# Reshaping a nanobody against bacterioferritin comigratory protein

The starting design was a 121-residue nanobody set against bacterioferritin comigratory protein from Gammaproteobacteria, its three CDRs meeting a target loop and the neighbouring helices. All structures and binding outcomes here came from computation, and none was measured.

Target sequence: MTQRTRKKLIDALDRLIRGEPEHRELREKARIGKLKINYSTVEQEAVLSAGALRNHKDIKKVIKSRSMGLAVDQSPTAESELDLLQEQLKEQKKKTTQANKLKDKHFKQSKNHQKALQVQAAKHIRIVQRLMDMIPFEEREKAMDKVVTARPDNIIEGKFR

Starting nanobody: QVQLVESGGGLVQAGGSLRLSCAASGFTVRSYIMYWYRQAPGKEREWVAAIYPGGGTTRYADSVKGRFTISRDNAKNTVYLQMNSLKPEDTAVYYCNVDMGFSDDDDDEYWGQGTQVTVSA

Structure prediction before any mutation:
Amino acid sequence: MTQRTRKKLIDALDRLIRGEPEHRELREKARIGKLKINYSTVEQEAVLSAGALRNHKDIKKVIKSRSMGLAVDQSPTAESELDLLQEQLKEQKKKTTQANKLKDKHFKQSKNHQKALQVQAAKHIRIVQRLMDMIPFEEREKAMDKVVTARPDNIIEGKFR
Amino acid sequence: QVQLVESGGGLVQAGGSLRLSCAASGFTVRSYIMYWYRQAPGKEREWVAAIYPGGGTTRYADSVKGRFTISRDNAKNTVYLQMNSLKPEDTAVYYCNVDMGFSDDDDDEYWGQGTQVTVSA
Repeated sequence: MTQRTRKKLIDALDRLIRGEPEHRELREKARIGKLKINYSTVEQEAVLSAGALRNHKDIKKVIKSRSMGLAVDQSPTAESELDLLQEQLKEQKKKTTQANKLKDKHFKQSKNHQKALQVQAAKHIRIVQRLMDMIPFEEREKAMDKVVTARPDNIIEGKFR
Repeated sequence: QVQLVESGGGLVQAGGSLRLSCAASGFTVRSYIMYWYRQAPGKEREWVAAIYPGGGTTRYADSVKGRFTISRDNAKNTVYLQMNSLKPEDTAVYYCNVDMGFSDDDDDEYWGQGTQVTVSA
């Protein structure tokens, strides 16, 4: 979008905000209390085709932000600029809160997995101890030797033993 | 939640004055065009006045121009309609209105419940 077209859109928005449209149809709507400030009336006031803003999200964002900034003139004042920065800060705080919630969710999941592994390890130890208790003392060395010797070369690290 | 609450209506003799108030919550009146409408018994609702964002350009229906004044107090988030030189034909329920839609697809229009103004001869 050209710089000239961008300026036409901003100037048109500012006229609508002031309630002083130049376009004949919009002047009549203002006279009878039916004028609205939206993307369609901004396009019409700027003498652009309907839907000219449809594919220009960057300009639509600027137009909406300027409308909410309540600037009376065409340049932001220091106070209007402060208000816009405060709104941006508020948005960043919301994003940070969402990120912190997701981080806390992942941390809790990690702790739950760690606990599950500890439970599995405890169960494995009890099974091994119970099996060893079923073997007479003289045969325990053979059974322990068989366990060590029969251990697979590629033991899985899942610790579900 | 957006809410508009009108007050200040009543019975007044012709030539008298009333001041209507519209207390808004859930949004900032400074950011939007704020409207007054009225509806007389048996008639369609008609626009009365509008106040624009920022510097507060005002516009009026021809029937009330010069007699009614719309204003706002941004600190109280309230819009006013000062009605002077009232006539029996001003008798109606008066409504506060805002349209918060920015896209043509948005139906984000809100109305108050209205306040009755009755002007006796």

Residues are numbered sequentially along each chain, not by an antibody scheme. In CDR1, I33 lay against target I37, and Y35 hydrogen-bonded to the backbone of target L35. Framework W47 covered target R31, I32 and G33, while CDR2 met the stretch around target R18 and G19. In CDR3, D99 formed a salt bridge with target K36, and F102 sat among target I37, N38, Y39, I63, K64 and S67.

Each mutant was built on and compared with the current lead, initially this design.

## CDR2 and CDR3 around the target loops

Y52->Q + F102->Y was predicted to bind much more weakly. No reliable pose emerged, so its contacts were unknown. Glutamine removed a ring that had rested on target R18, G19 and L35, while tyrosine added a hydroxyl in largely nonpolar surroundings. Either could have been costly.

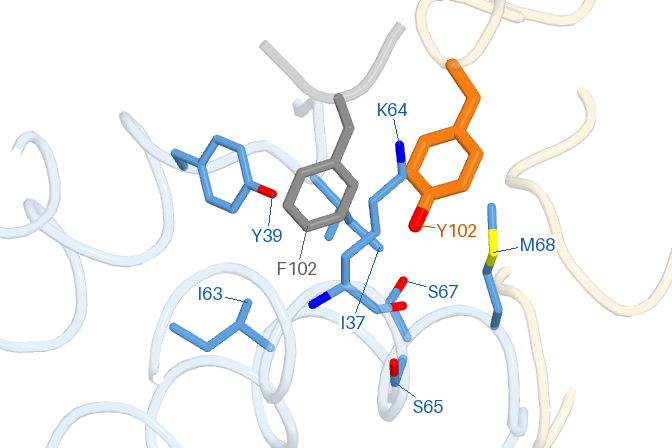
F102->Y overlaid on the earlier pose, with the old side chain gray, the new one orange and target residues, including I37, Y39 and I63, blue. Each close-up shows one of several predicted models, with close polar atoms joined by dashes; the discussion ignores those that don't recur across predictions.

With R59->V + F102->L, predicted affinity fell. Binder R59 had hydrogen-bonded to the backbone of target G19; valine, whose side chain cannot do so, leaned on target R31 instead. Binder L102 kept the backbone hydrogen bond to target Y39 but packed against only Y39 and K64, suggesting that leucine filled the site less completely.

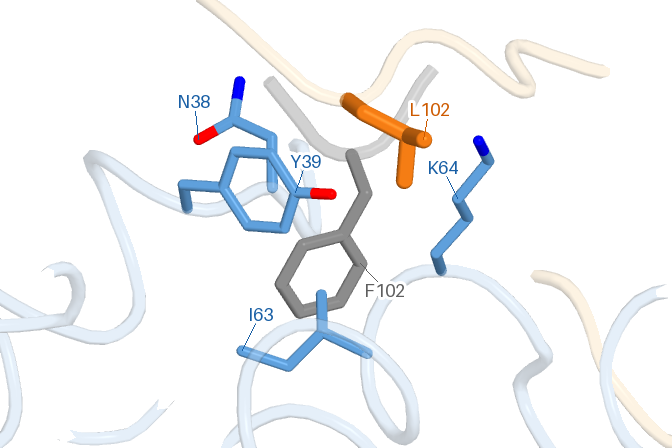
F102->L beside target N38, Y39, I63 and K64, with the old binder overlaid on the new pose.

Predicted affinity was much lower for P53->I + D104->L, which could not be placed with confidence. Binder P53 had touched target I37, and D104 had hydrogen-bonded to target N38 and S40. Losing proline's backbone restraint or aspartate's polar contacts may have been responsible. The starting design remained the current lead.

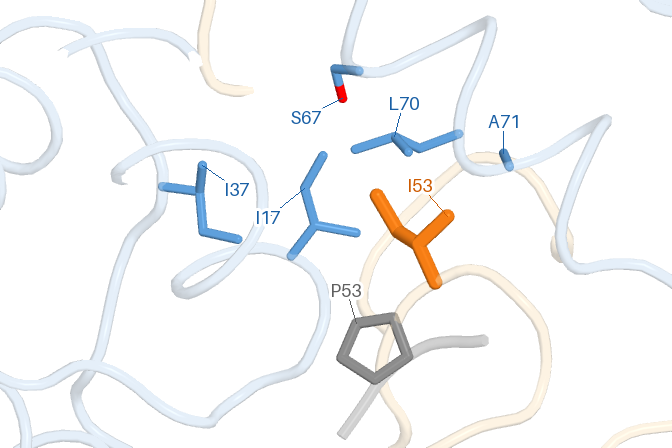
P53->I near target I17, I37, S67 and A71.

## CDR1 and the helical surface

G26->S + S31->L was expected to be a stronger binder and became the current lead. Binder S31 had only grazed target M68, whereas L31 packed against target E87, plausibly along its nonpolar stem. Binder S26 just reached target K90.

The pose also shifted. Binder F102 gained target L13 and V42 and traded its backbone hydrogen bond with Y39 for one with K64, while binder W47 left target R31. The improvement could not be assigned to either mutation alone.

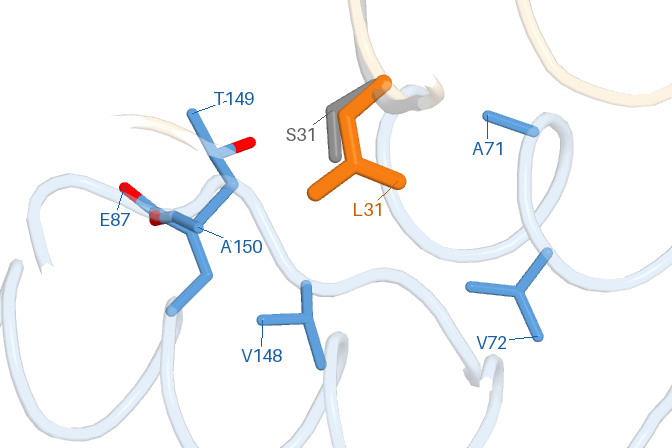
S31->L near target A71, V72 and E87, with the old binder overlaid on the new pose.

## The surface around target I17 and I37

S26->G + F102->G made predicted affinity fall sharply and left no dependable pose. Position 26 merely regained its original residue, so the likelier cause was stripping away the ring nestled among target L13, I37, V42 and I63.

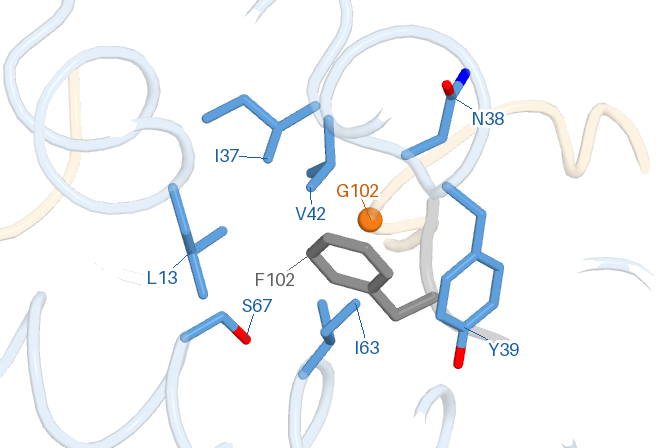
F102->G overlaid on the earlier pose, among target L13, I37, Y39, V42 and I63.

Y35->L + P53->I was expected to be a much weaker binder, and its placement was uncertain. Leucine lacked the hydroxyl with which binder Y35 could bond to the target backbone. Isoleucine again replaced binder P53, which in the current lead rested on target I17.

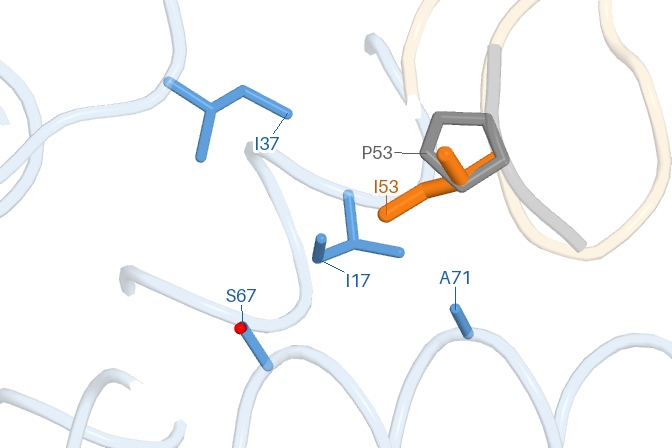
P53->I overlaid on the earlier pose, beside target I17, I37, S67 and A71.

For P53->F + R59->I, predicted affinity was far lower, again without a trustworthy pose. A bulky ring may have crowded the proline's site, and isoleucine could not reproduce arginine's hydrogen bond to target G19.

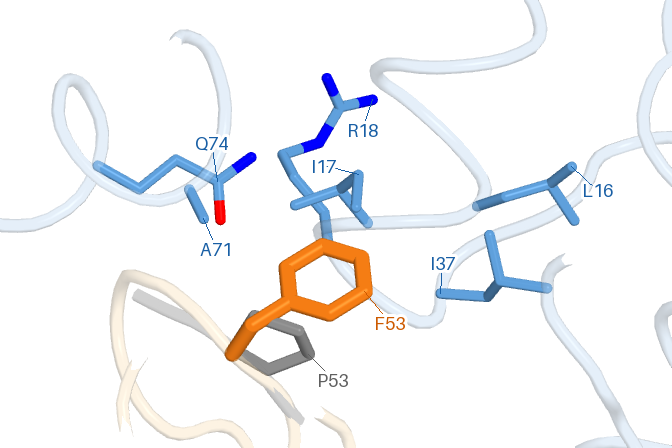
P53->F overlaid on the earlier pose, near target L16, I17, R18 and Q74.

G54->S + D99->N was predicted to bind much more weakly. Binder S54 gained packing on target I17 and R18 and a backbone hydrogen bond with I17, but neutral N99 lost the salt bridge to target K36. As the pose moved, binder F102 gave up target L13 and V42 and its bond to K64. The losses in CDR3 apparently outweighed the new contacts.

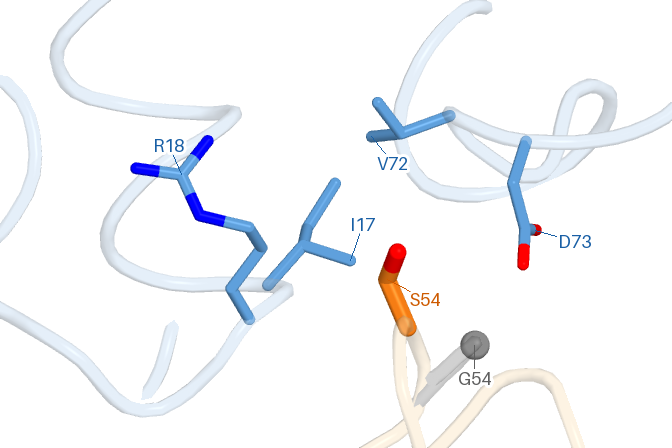
G54->S beside target I17 and R18, with the old binder overlaid on the new pose.

Predicted affinity fell steeply with S26->D + Y35->V, and no pose was clear enough to interpret. Binder S26 had been peripheral, so suspicion rested more on valine, which like leucine could not supply tyrosine's hydrogen bond to target L35.

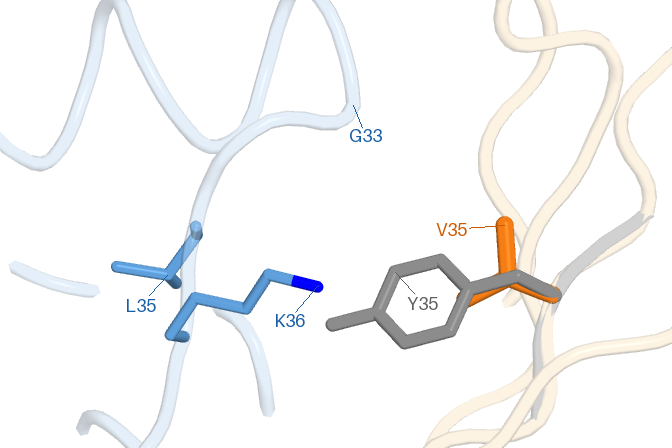
Y35->V overlaid on the earlier pose, facing target G33, L35 and K36.

Y32->F + G101->Q was expected to be a weaker binder. Binder residue 32 exchanged a faint contact with target E87 for one with M68, and Q101 settled against target I37. The pose shifted, however, and binder F102 lost its hydrogen bond to target K64. Glycine's flexibility may have helped position the adjacent residue.

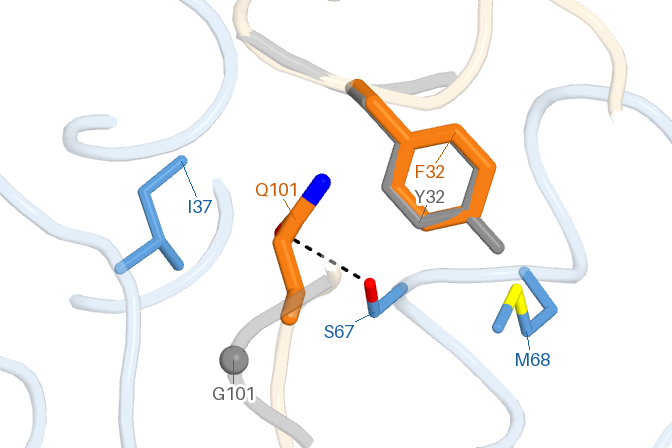
Y32->F + G101->Q near target I37, S67 and M68, with the old binder overlaid on the new pose.

## The patches near target E87 and R18

L31->S + M100->R left predicted affinity about the same and was not carried forward. Binder S31 lost leucine's packing on target E87, which R100 only brushed. In the shifted pose, binder T28 hydrogen-bonded to target D83 and binder G54 to the backbone of target I17, perhaps compensating.

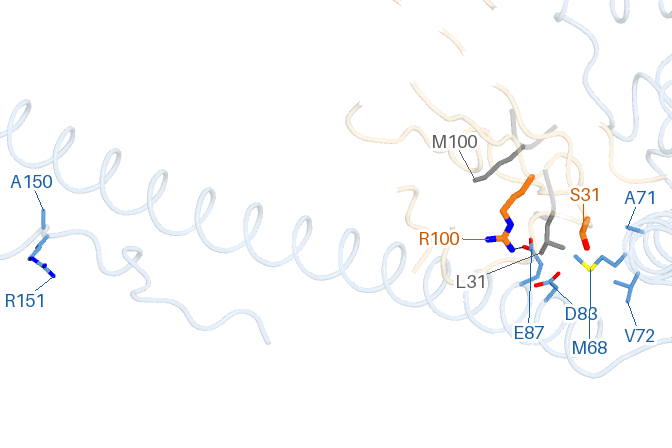
L31->S + M100->R with target M68, A71, D83 and E87.

P53->G + T57->Y was predicted to bind far more weakly and yielded no convincing pose. Glycine removed the proline ring that met target I17 and probably loosened CDR2. Tyrosine may have been too large to preserve threonine's hydrogen bond to the backbone of target R18.

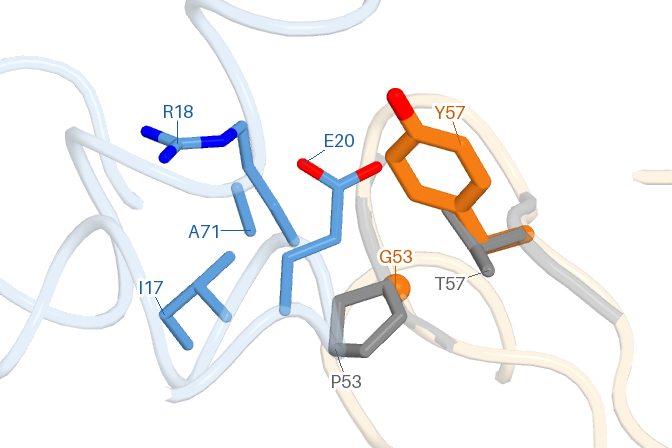
P53->G + T57->Y overlaid on the earlier pose, beside target I17, R18, E20 and A71.

With M100->K + Y110->S, predicted affinity rose, and this mutant became the current lead. Binder M100 had made no stable contact; K100 lightly touched target E87, and position 110 had no steady partner before or after. Binder P53 gained target A71, while D99 exchanged its salt bridge for a hydrogen bond to the backbone of target I37. Positive charge near an acidic patch may have helped, but the contacts did not clearly explain the gain.

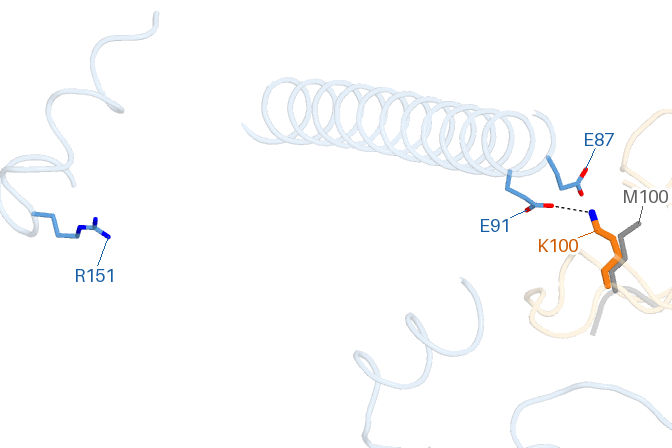
M100->K near target E87, E91 and R151.

Predicted affinity was higher for L31->F + D108->T, which took over as the current lead. Where leucine had packed only on target E87, binder F31 spread across target M68, A71, V72, D83, L84 and E87. Binder Y32 lost its packing on target E87, as did P53 on target A71. Position 108 made no stable contact in either form, so the ring's fit to this partly hydrophobic patch was a plausible explanation, though it was never tested alone.

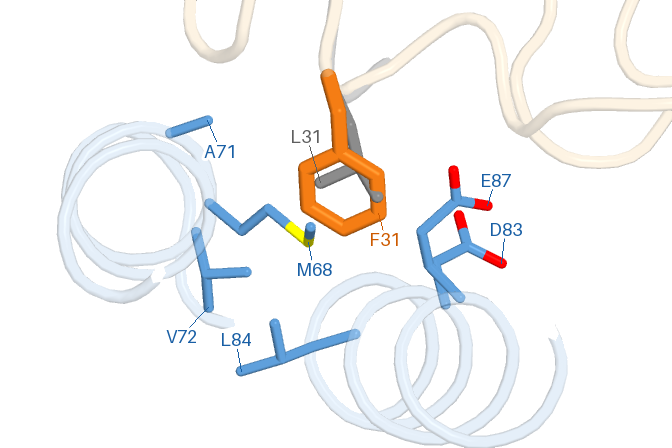
L31->F among target M68, A71, V72, D83, L84 and E87.

F31->R + Y32->H was predicted to bind more weakly and was set aside. The new arginine formed a salt bridge with target D83 and hydrogen-bonded to the backbone of target M68, but left V72, L84 and E87 uncovered. Binder H32 lost tyrosine's hydrogen bond to target E87, and binder T28 and R30 also shed contacts. Charge pairing seemingly could not repay those combined losses.

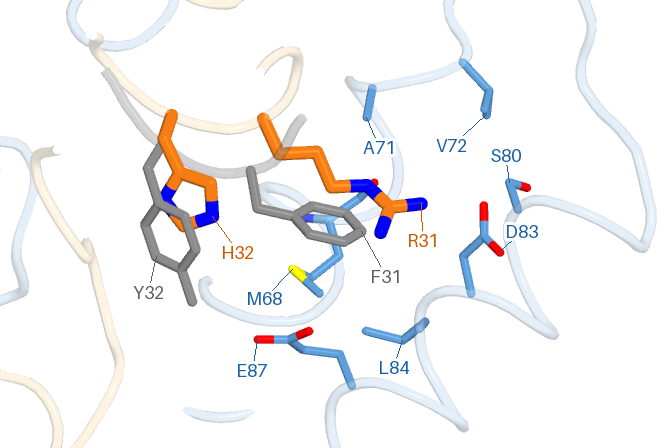
F31->R + Y32->H with target M68, A71, V72, D83 and E87.

## The whole interface

The best design carried G26->S + S31->F + M100->K + D108->T + Y110->S. It had a confidently modelled interface and was predicted to bind much more tightly than the starting nanobody.

Final nanobody: QVQLVESGGGLVQAGGSLRLSCAASSFTVRFYIMYWYRQAPGKEREWVAAIYPGGGTTRYADSVKGRFTISRDNAKNTVYLQMNSLKPEDTAVYYCNVDKGFSDDDDTESWGQGTQVTVSA

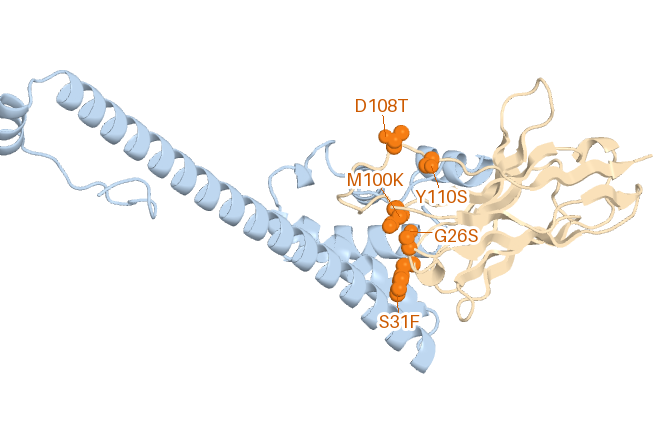
The final complex, with the target pale blue, the binder pale orange and side chains that differ from the start as orange spheres.

Because mutations came in pairs, the preferences at single positions remained inferences. The predictions favored phenylalanine at two binder positions: 102, in the site lined by target L13, I37, Y39, V42 and I63, and 31, over target M68, A71, V72 and L84. Around them, they favored hydrogen-bonding side chains, with binder Y35, T57 and R59 reaching the target backbone and Y32 reaching target E87. Acidic D99 beside target K36 and basic K100 near target E87 were also part of the preferred arrangement.

The predictions argued against shrinking F102 or adding a hydroxyl to it, placing aliphatic residues at binder positions 35 or 59, and neutralizing D99. They also favored keeping binder P53, G54 and G101, which probably shaped the loops: every mutant that replaced one had lower predicted affinity, even when it gained new contacts.